Designing an antibody against a tail fiber protein

The antibody's variable domains cover a patch of this tail fiber protein built mostly from loops, flanked by a few strand residues, and offering a mixture of greasy, polar and charged side chains.

The target sequence: MKITHKKEEVTTVDLNSLPSGTVFRFPDNTTLYVKGSVSESPNVTINSDRAITLRLSDGNVTAPSIWCRVIPVSAELLVDNT

The starting antibody: VH: QVQLKQSDAELVKPGASVKISCKASGYDDTYDAIHWVKQKPEQGLDWIGYIEPGNGDKKYNEKFKDKVTLTADKSSSTASMHLNSLTSEDSAVYFCKRDELYTDYWGQGTTLTVSS VL: DILMTQSHKFMSTSVGDRVSITCKASQDVGNYFAWYQQKPGRSPKVLIYSATNRATGVPDRFTGSGSGTDFTLTISNVQSEDLTDYFCQQSKNGELTFGVGTKLELK

Backbone model:
């Protein structure tokens, strides 16, 4: 059986336009990320062209360009307090 | 530490095509665009375009869009630039570069010489 | 296209001096701006990102200032290894343009 994924036809936005805490993915990719932020201080100032993001599949921190085209995703975190 | 290693210098004839590669080693899993830059001797830097390895997103400088095709293979951590229909004006050093949070990384450069 | 103009192709200085290299953008680029050093036969090296922030491993004698359209790289206490080429770069909207460079040479 051959499996072929069709290209997505969804609206993309600049990563820069997303608020911190927004879940997103890259086009044609199911991996989910959360857009973060970094509190500025004299010793912790990142390149303004970079966003701080967390890849949800493995917890890796990534720094893609703020100009990347991304797809916002509605997401809920279910917490089991038992 | 990320390092970018580019393919060896090329000597080619006019009208040919060439592929210049850029392989990340010591790769972290960051999902960053790879930019390509042209430099002729004693001249400034010309931005060619970028490719995002994870999703294949690309942008070209208009002056290069008919000359250059950018590709990437995420599984091998390699970005490539294909130049077609070479002329002497394509003779230059070509760099790949990748930005990070507090610095950037550049490949060592690939010298392309187009001569008859 | 956003043009990056470095008004001086050459600047003369002496070891121990303070020198300022300028760059003007044809449009407001905010702080999406960097300074690069390039030694002969080598790849460029970022000195300053986001207009004012020193990149990892860059000595304190390099200082970036400005925003919008007018940017300055200041080198205090110039060292002999600093006598090389400097380029400005803008990156607004993910599209890069570079200045033609300023060569810093011994007076």

The patch includes target T45 to R50 and T62 to W67, with F26 and R55 also in reach. Numbering runs sequentially along each chain, not by an antibody scheme. Mutated residues are the antibody's, and the partners they touch are the target's. Every structure and binding effect here is computed, not measured. Each mutant is made from, and compared with, the current lead.

1. Is heavy-chain E100S with light-chain Y32G+S50F+K92W enhancing, neutral or detrimental? Y32 rests against S48, I66 and W67, S50 hydrogen-bonds to S48, and the other two only graze the target. The prediction is detrimental. No reliable pose emerges, but removing both a ring and a hydroxyl beside target S48 is a plausible cost.

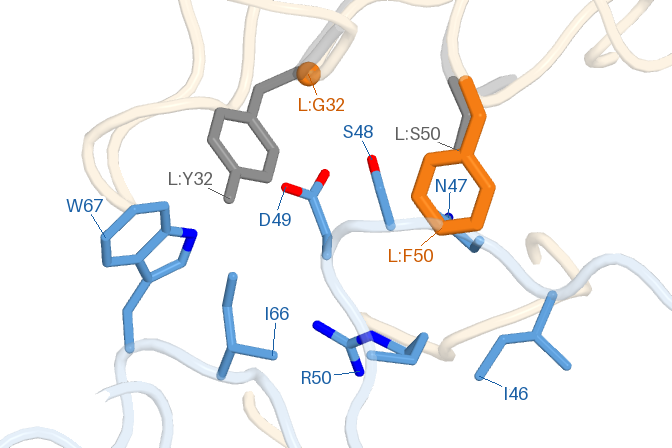
Light-chain Y32G+S50F overlaid on the earlier pose near target S48, I66 and W67, with old side chains gray, new ones orange and target residues blue. In every panel, a dashed line is a polar contact in that particular model; the description keeps to bonds found in a majority of the models.

2. Would heavy-chain D29F+E100G with light-chain N93S+G94P mature affinity? D29 forms a salt bridge with R55, while the others make glancing contacts. No, predicted affinity erodes. The binder's placement is uncertain, though phenylalanine clearly cannot pair with arginine's charge as aspartate does.

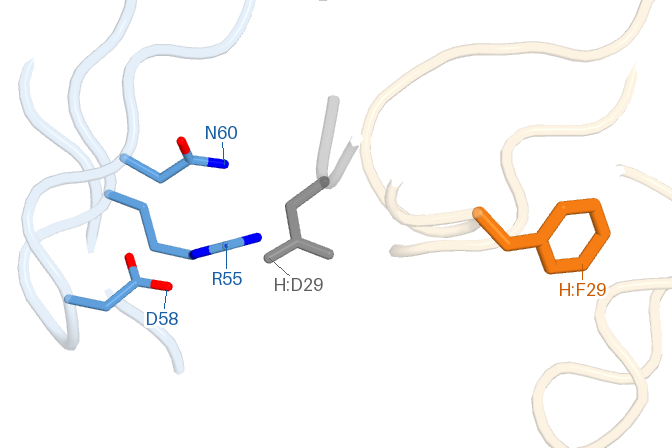
Heavy-chain D29F overlaid on the earlier pose near target R55, D58 and N60.

3. Is complex formation favoured by heavy-chain A33L+E100G with light-chain Y49F+K92R? A33 has no steady contact, E100 and K92 have little, and Y49 lies on I46 and N47 while hydrogen-bonding to the T45 backbone. It is favoured in the model, and this mutant becomes the current lead. Heavy-chain L33 reaches S65, and the G100 backbone bonds to N47. Light-chain F49 keeps the ring packing, so the new contacts may outweigh its missing hydroxyl.

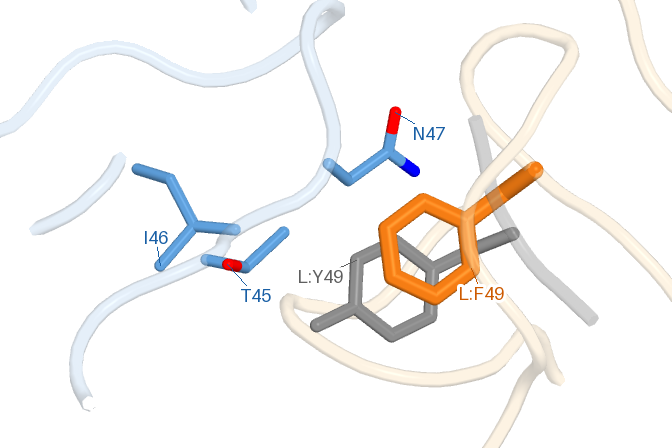
Light-chain Y49F beside target T45, I46 and N47.

4. Would you expect heavy-chain P53L+D99G with light-chain G94P to destabilise the complex? P53 makes no steady contact, G94 brushes W67, and D99 bonds to R50 through its backbone but sits near the acidic D49. No, the complex is predicted to be stabilised, and all three mutations carry forward. Light-chain P94 packs against W67, while heavy-chain D28 gains bonds to R55 and N60, and D29 to Y33. Removing the repulsion from target D49 probably contributes.

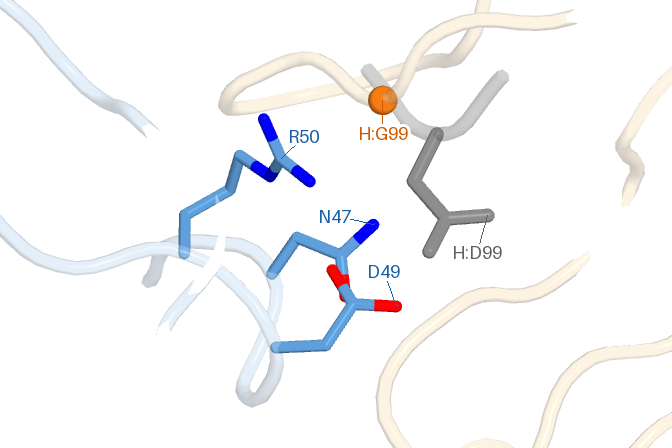
Heavy-chain D99G near target N47, D49 and R50.

5. Heavy-chain D32G+G100L+Y102R with light-chain S50E would impair recognition: true? D32 pairs with R50 and touches P64 and S65, G100 bonds to N47, Y102 covers T45 and I46, and S50 bonds to S48. True, predicted recognition falls sharply. No dependable pose remains, perhaps because several anchors change at once.

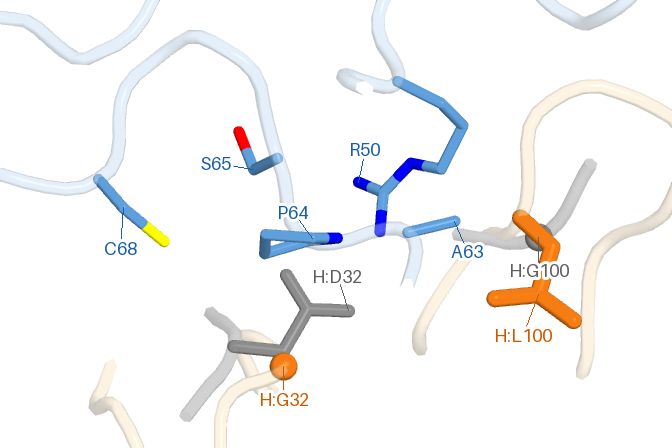
Heavy-chain D32G+G100L overlaid on the earlier pose near target R50, P64 and S65.

6. How would you classify heavy-chain L101F+Y102F with light-chain Y32F+S50Y? L101 packs against I46 and A63, Y102 against T45 and I46, and Y32 against S48, D49 and I66, while S50 bonds to S48. The model finds it strongly detrimental. The pose shifts, heavy-chain F101 trades I46 for T62, and light-chain Y50 loses serine's hydrogen bonds. The larger rings may not fit.

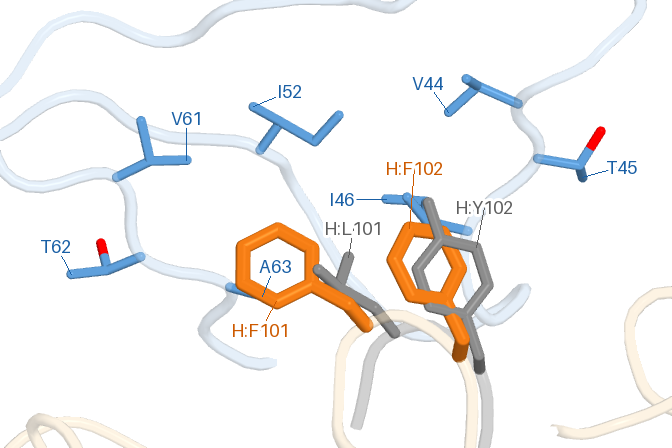
Heavy-chain L101F+Y102F near target T45, I46, T62 and A63.

7. Is heavy-chain D32M+L101I+Y102L with light-chain N93L affinity-maturing? D32 holds R50, L101 and Y102 share I46, and N93 skims W67. No, computed affinity erodes badly. Heavy-chain I101 keeps leucine's contacts, but M32 loses the salt bridge and L102 hardly reaches the target, making those two the likelier causes.

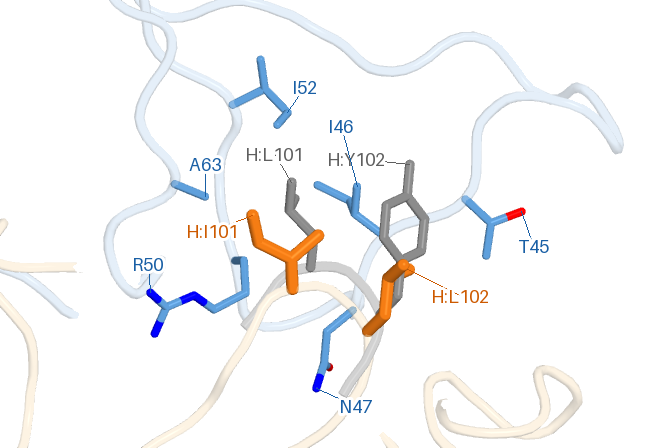
Heavy-chain L101I+Y102L near target T45, I46 and A63.

8. Does heavy-chain D29A+G99Q+L101Q with light-chain S91N favour or disfavour the complex? D29 engages Y33, R55 and T62, G99 grazes R50, L101 covers I46 and A63, and S91 bonds to D49 and W67. Formation is predicted to be strongly disfavoured. The pose is unresolved, but losing a charge pair and putting an amide on a greasy spot could both hurt.

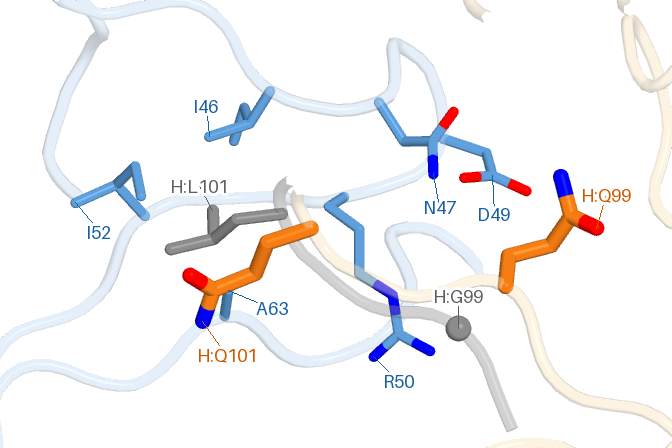
Heavy-chain G99Q+L101Q near target I46, D49, R50 and A63.

9. Should heavy-chain Y102L with light-chain Y32R+F49W destabilise the complex? Y102 lies on T45 and I46, Y32 on S48, D49 and I66, and F49 on I46 and N47. Yes, modelled stability drops. Light-chain R32 gains a salt bridge with D49 and W49 reaches T45, yet heavy-chain L102 loses packing and D29 releases Y33 and R55. The losses apparently outweigh the gains.

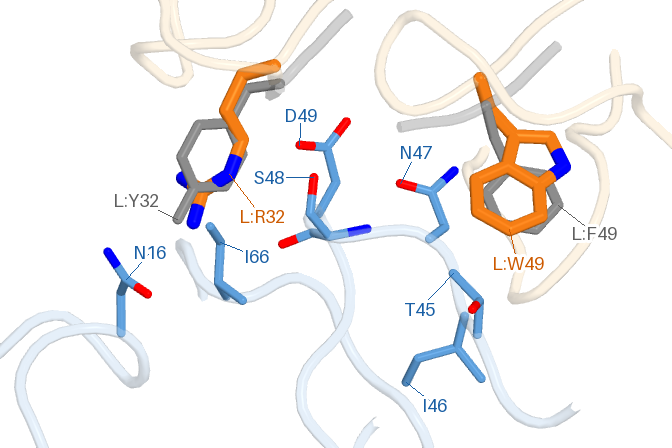
Light-chain Y32R+F49W near target T45, I46, S48 and D49.

10. Is it true that heavy-chain D29L+L33V+Y102S with light-chain Y32R impairs recognition? D29 pairs with R55, L33 now spans S65, W67 and C68, Y102 covers T45 and I46, and Y32 lies beside D49. True, and the predicted loss is large. Light-chain R32 again pairs with D49, but heavy-chain L29 and S102 lose contact and V33 seems too short to do leucine's job.

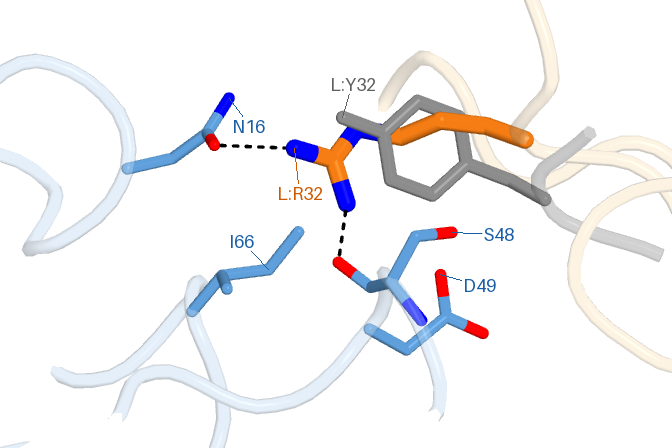
Light-chain Y32R near target S48, D49 and I66.

11. Enhancing, neutral or detrimental: heavy-chain D32M+N55G with light-chain F49Y? D32 pairs with R50, N55 brushes F26 and P27, and F49 lies on I46 and N47. It is heavily detrimental in the prediction. Light-chain Y49 recovers its bond to T45, but heavy-chain M32 and G55 make no steady contact. The missing aspartate is the leading suspect.

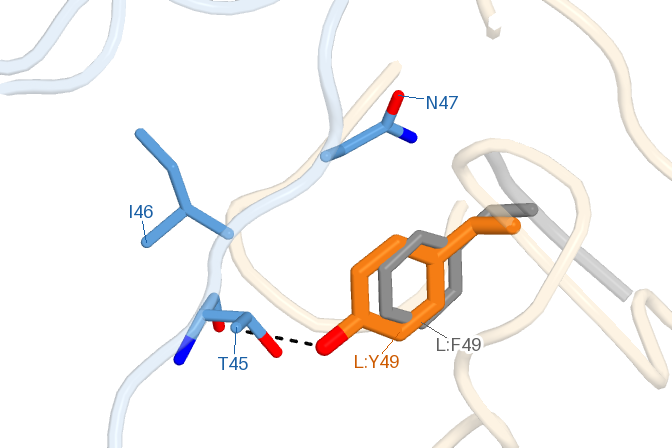
Light-chain F49Y beside target T45, I46 and N47.

12. Would heavy-chain D28T+Y31R+G99D with light-chain Y32E count as maturation? D28 bonds to R55 and N60, Y31 meets F26 and N29, G99 skims R50, and Y32 rests on S48, D49 and I66. No, predicted affinity drops steeply. There is no trustworthy pose, though two added acids near target D49 would be expected to repel it.

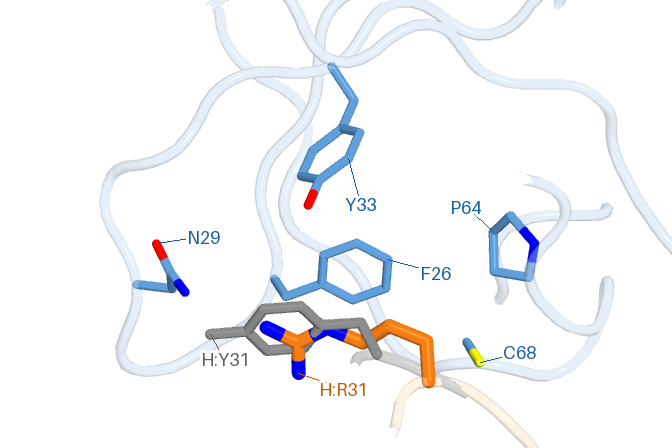
Heavy-chain Y31R near target F26, N29 and Y33.

13. Is the complex favoured by heavy-chain D29F+G99D with light-chain R92K+N93S? D29 bonds to Y33 and R55, G99 grazes R50, and the light-chain pair grazes W67. It is computed to be strongly disfavoured. Heavy-chain F29 finds no steady partner and D99 again crowds D49 with like charge. The light-chain pair keeps its faint contact, pointing to the heavy chain as the problem.

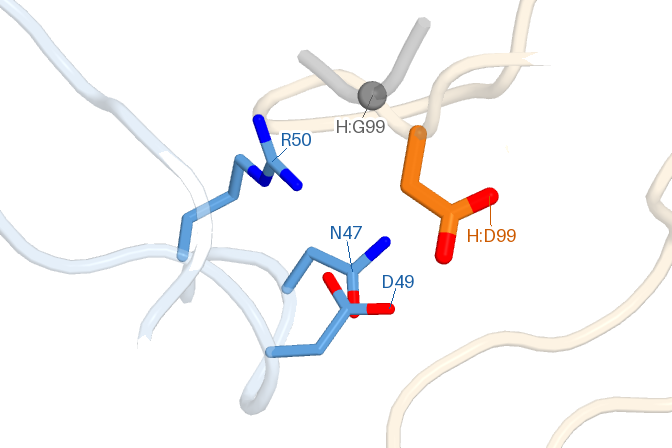
Heavy-chain G99D near target N47, D49 and R50.

14. Would you expect heavy-chain D28E+D29N+D32G with light-chain R92K to destabilise the complex? D28 and D29 pair with R55, D32 pairs with R50, and R92 brushes W67. Yes, the model predicts severe destabilisation. All three salt bridges vanish. Heavy-chain E28 keeps its charge but only skims A63, suggesting that placement matters as well as charge.

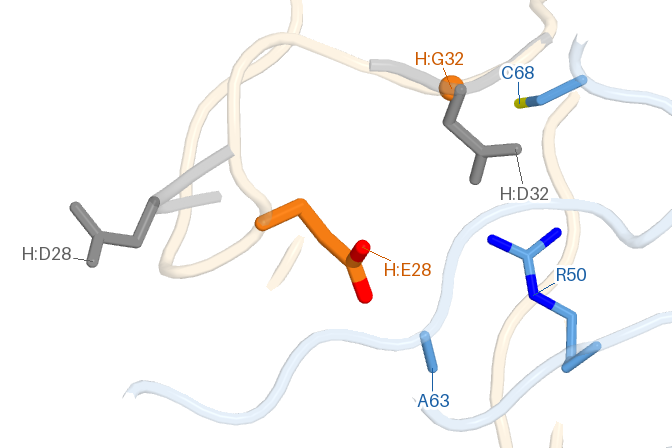
Heavy-chain D28E+D32G near target R50, A63 and C68, with the old binder overlaid on the new pose.

15. Heavy-chain N55S+G99F+L101Y with light-chain F49L would impair recognition: true or not? N55 and G99 make faint contacts, while L101 and F49 both lean on I46. True, predicted recognition suffers greatly. Heavy-chain F99 packs against D49 and Y101 adds R50, but light-chain L49 loses I46 and heavy-chain D28 releases R55 and N60. The added bulk may displace neighbouring loops.

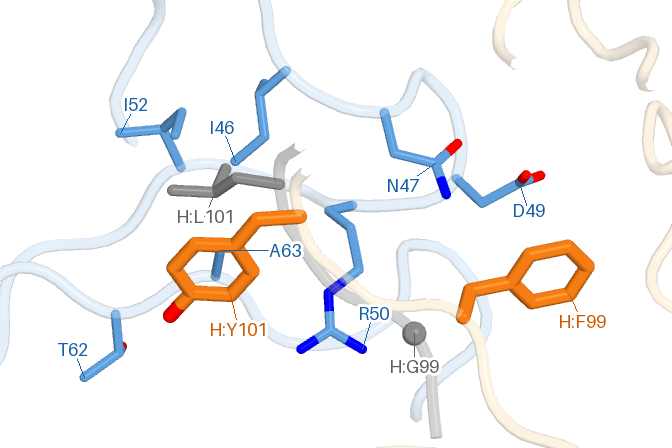
Heavy-chain G99F+L101Y near target I46, D49, R50 and A63.

16. How does heavy-chain D32E+G99P with light-chain F49Y+N93S classify? D32 engages R50, P64 and S65, F49 covers I46 and N47, and G99 and N93 scarcely touch. It is predicted to be very detrimental. Heavy-chain P99 packs against R50 and E32 keeps the salt bridge, but the P64 and S65 contacts go, and D29 releases R55. A longer acid or stiffer backbone may spoil the fit.

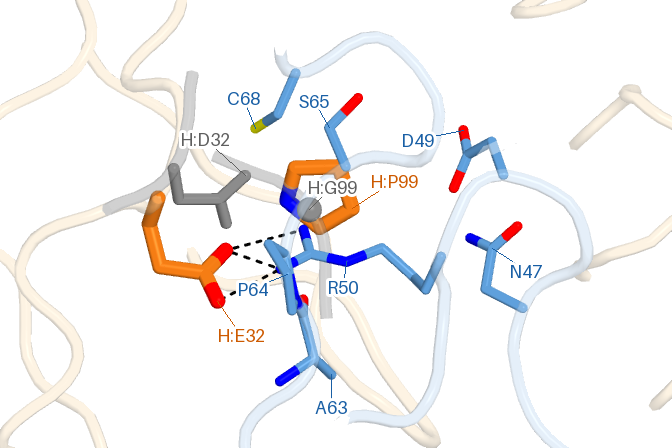
Heavy-chain D32E+G99P near target R50, P64 and S65.

17. Would heavy-chain T30P+L101I+Y102Q with light-chain N93S mature affinity? T30 has no steady partner here, L101 packs against I46 and A63, Y102 against T45 and I46, and N93 skims W67. Yes, predicted affinity matures, and this mutant becomes the current lead. Heavy-chain I101 preserves the packing and backbone bond to N47, while Q102 hydrogen-bonds to the T45 backbone. That bond may compensate for the ring as leucine and serine could not, though no mutation is isolated.

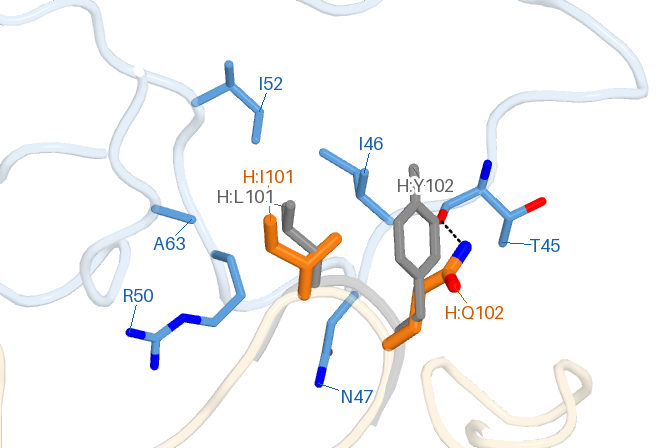
Heavy-chain L101I+Y102Q near target T45, I46, N47 and A63.

18. Does heavy-chain D29F+D32E+D57N+I101T favour or disfavour the complex? D29 pairs with R55, D32 with R50, D57 grazes R69, and I101 covers I46 and A63. The model disfavours it. F29 now packs against F26, Y33, T62 and P64 but forfeits its salt bridge, E32 loses P64, and T101 loses A63. The extra aromatic packing apparently cannot repay these losses.

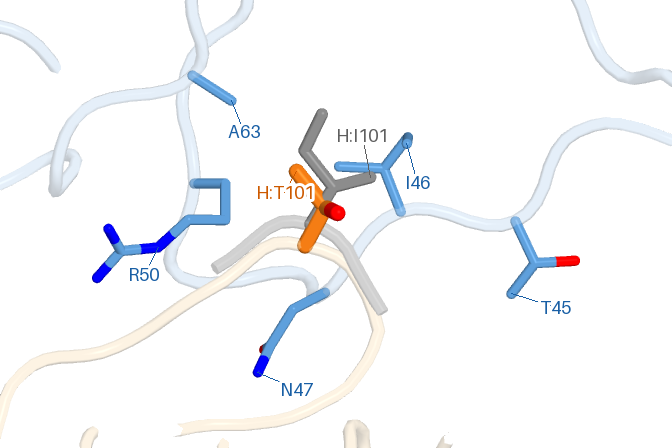
Heavy-chain I101T near target I46, N47 and A63.

The best design is mutant 17, which also carries the mutations of mutants 3 and 4. It is predicted to bind far better than the start, with moderate confidence in its interface.

Its sequence: VH: QVQLKQSDAELVKPGASVKISCKASGYDDPYDLIHWVKQKPEQGLDWIGYIELGNGDKKYNEKFKDKVTLTADKSSSTASMHLNSLTSEDSAVYFCKRGGIQTDYWGQGTTLTVSS VL: DILMTQSHKFMSTSVGDRVSITCKASQDVGNYFAWYQQKPGRSPKVLIFSATNRATGVPDRFTGSGSGTDFTLTISNVQSEDLTDYFCQQSRSPELTFGVGTKLELK

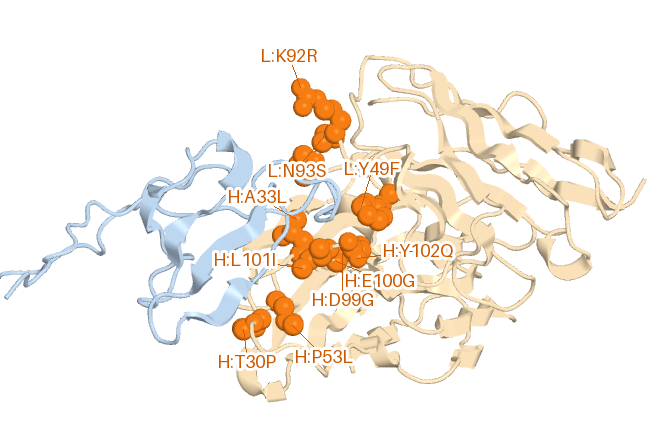
The final complex, with the target pale blue, the binder pale orange and side chains that differ from the start as orange spheres.

What does this target want? The predictions favour aspartates at heavy-chain 28, 29 and 32, facing target R55, N60 and R50, and tyrosine at heavy-chain 31 against F26 and N29. They favour leucine at heavy-chain 33 along S65 to C68, glycines at 99 and 100, a branched hydrophobe at 101 against I46 and A63, and glutamine at 102 to bond with T45. On the light chain they favour N31, S50 and S91 for hydrogen bonds to target S48 and D49, Y32 and F49 for ring packing, and P94 against target W67.

They disfavour replacing those aspartates, even with glutamate, putting acids near target D49, and adding rings at heavy-chain 99 or 101 or light-chain 50. Because the mutations always come in groups, each preference remains an inference.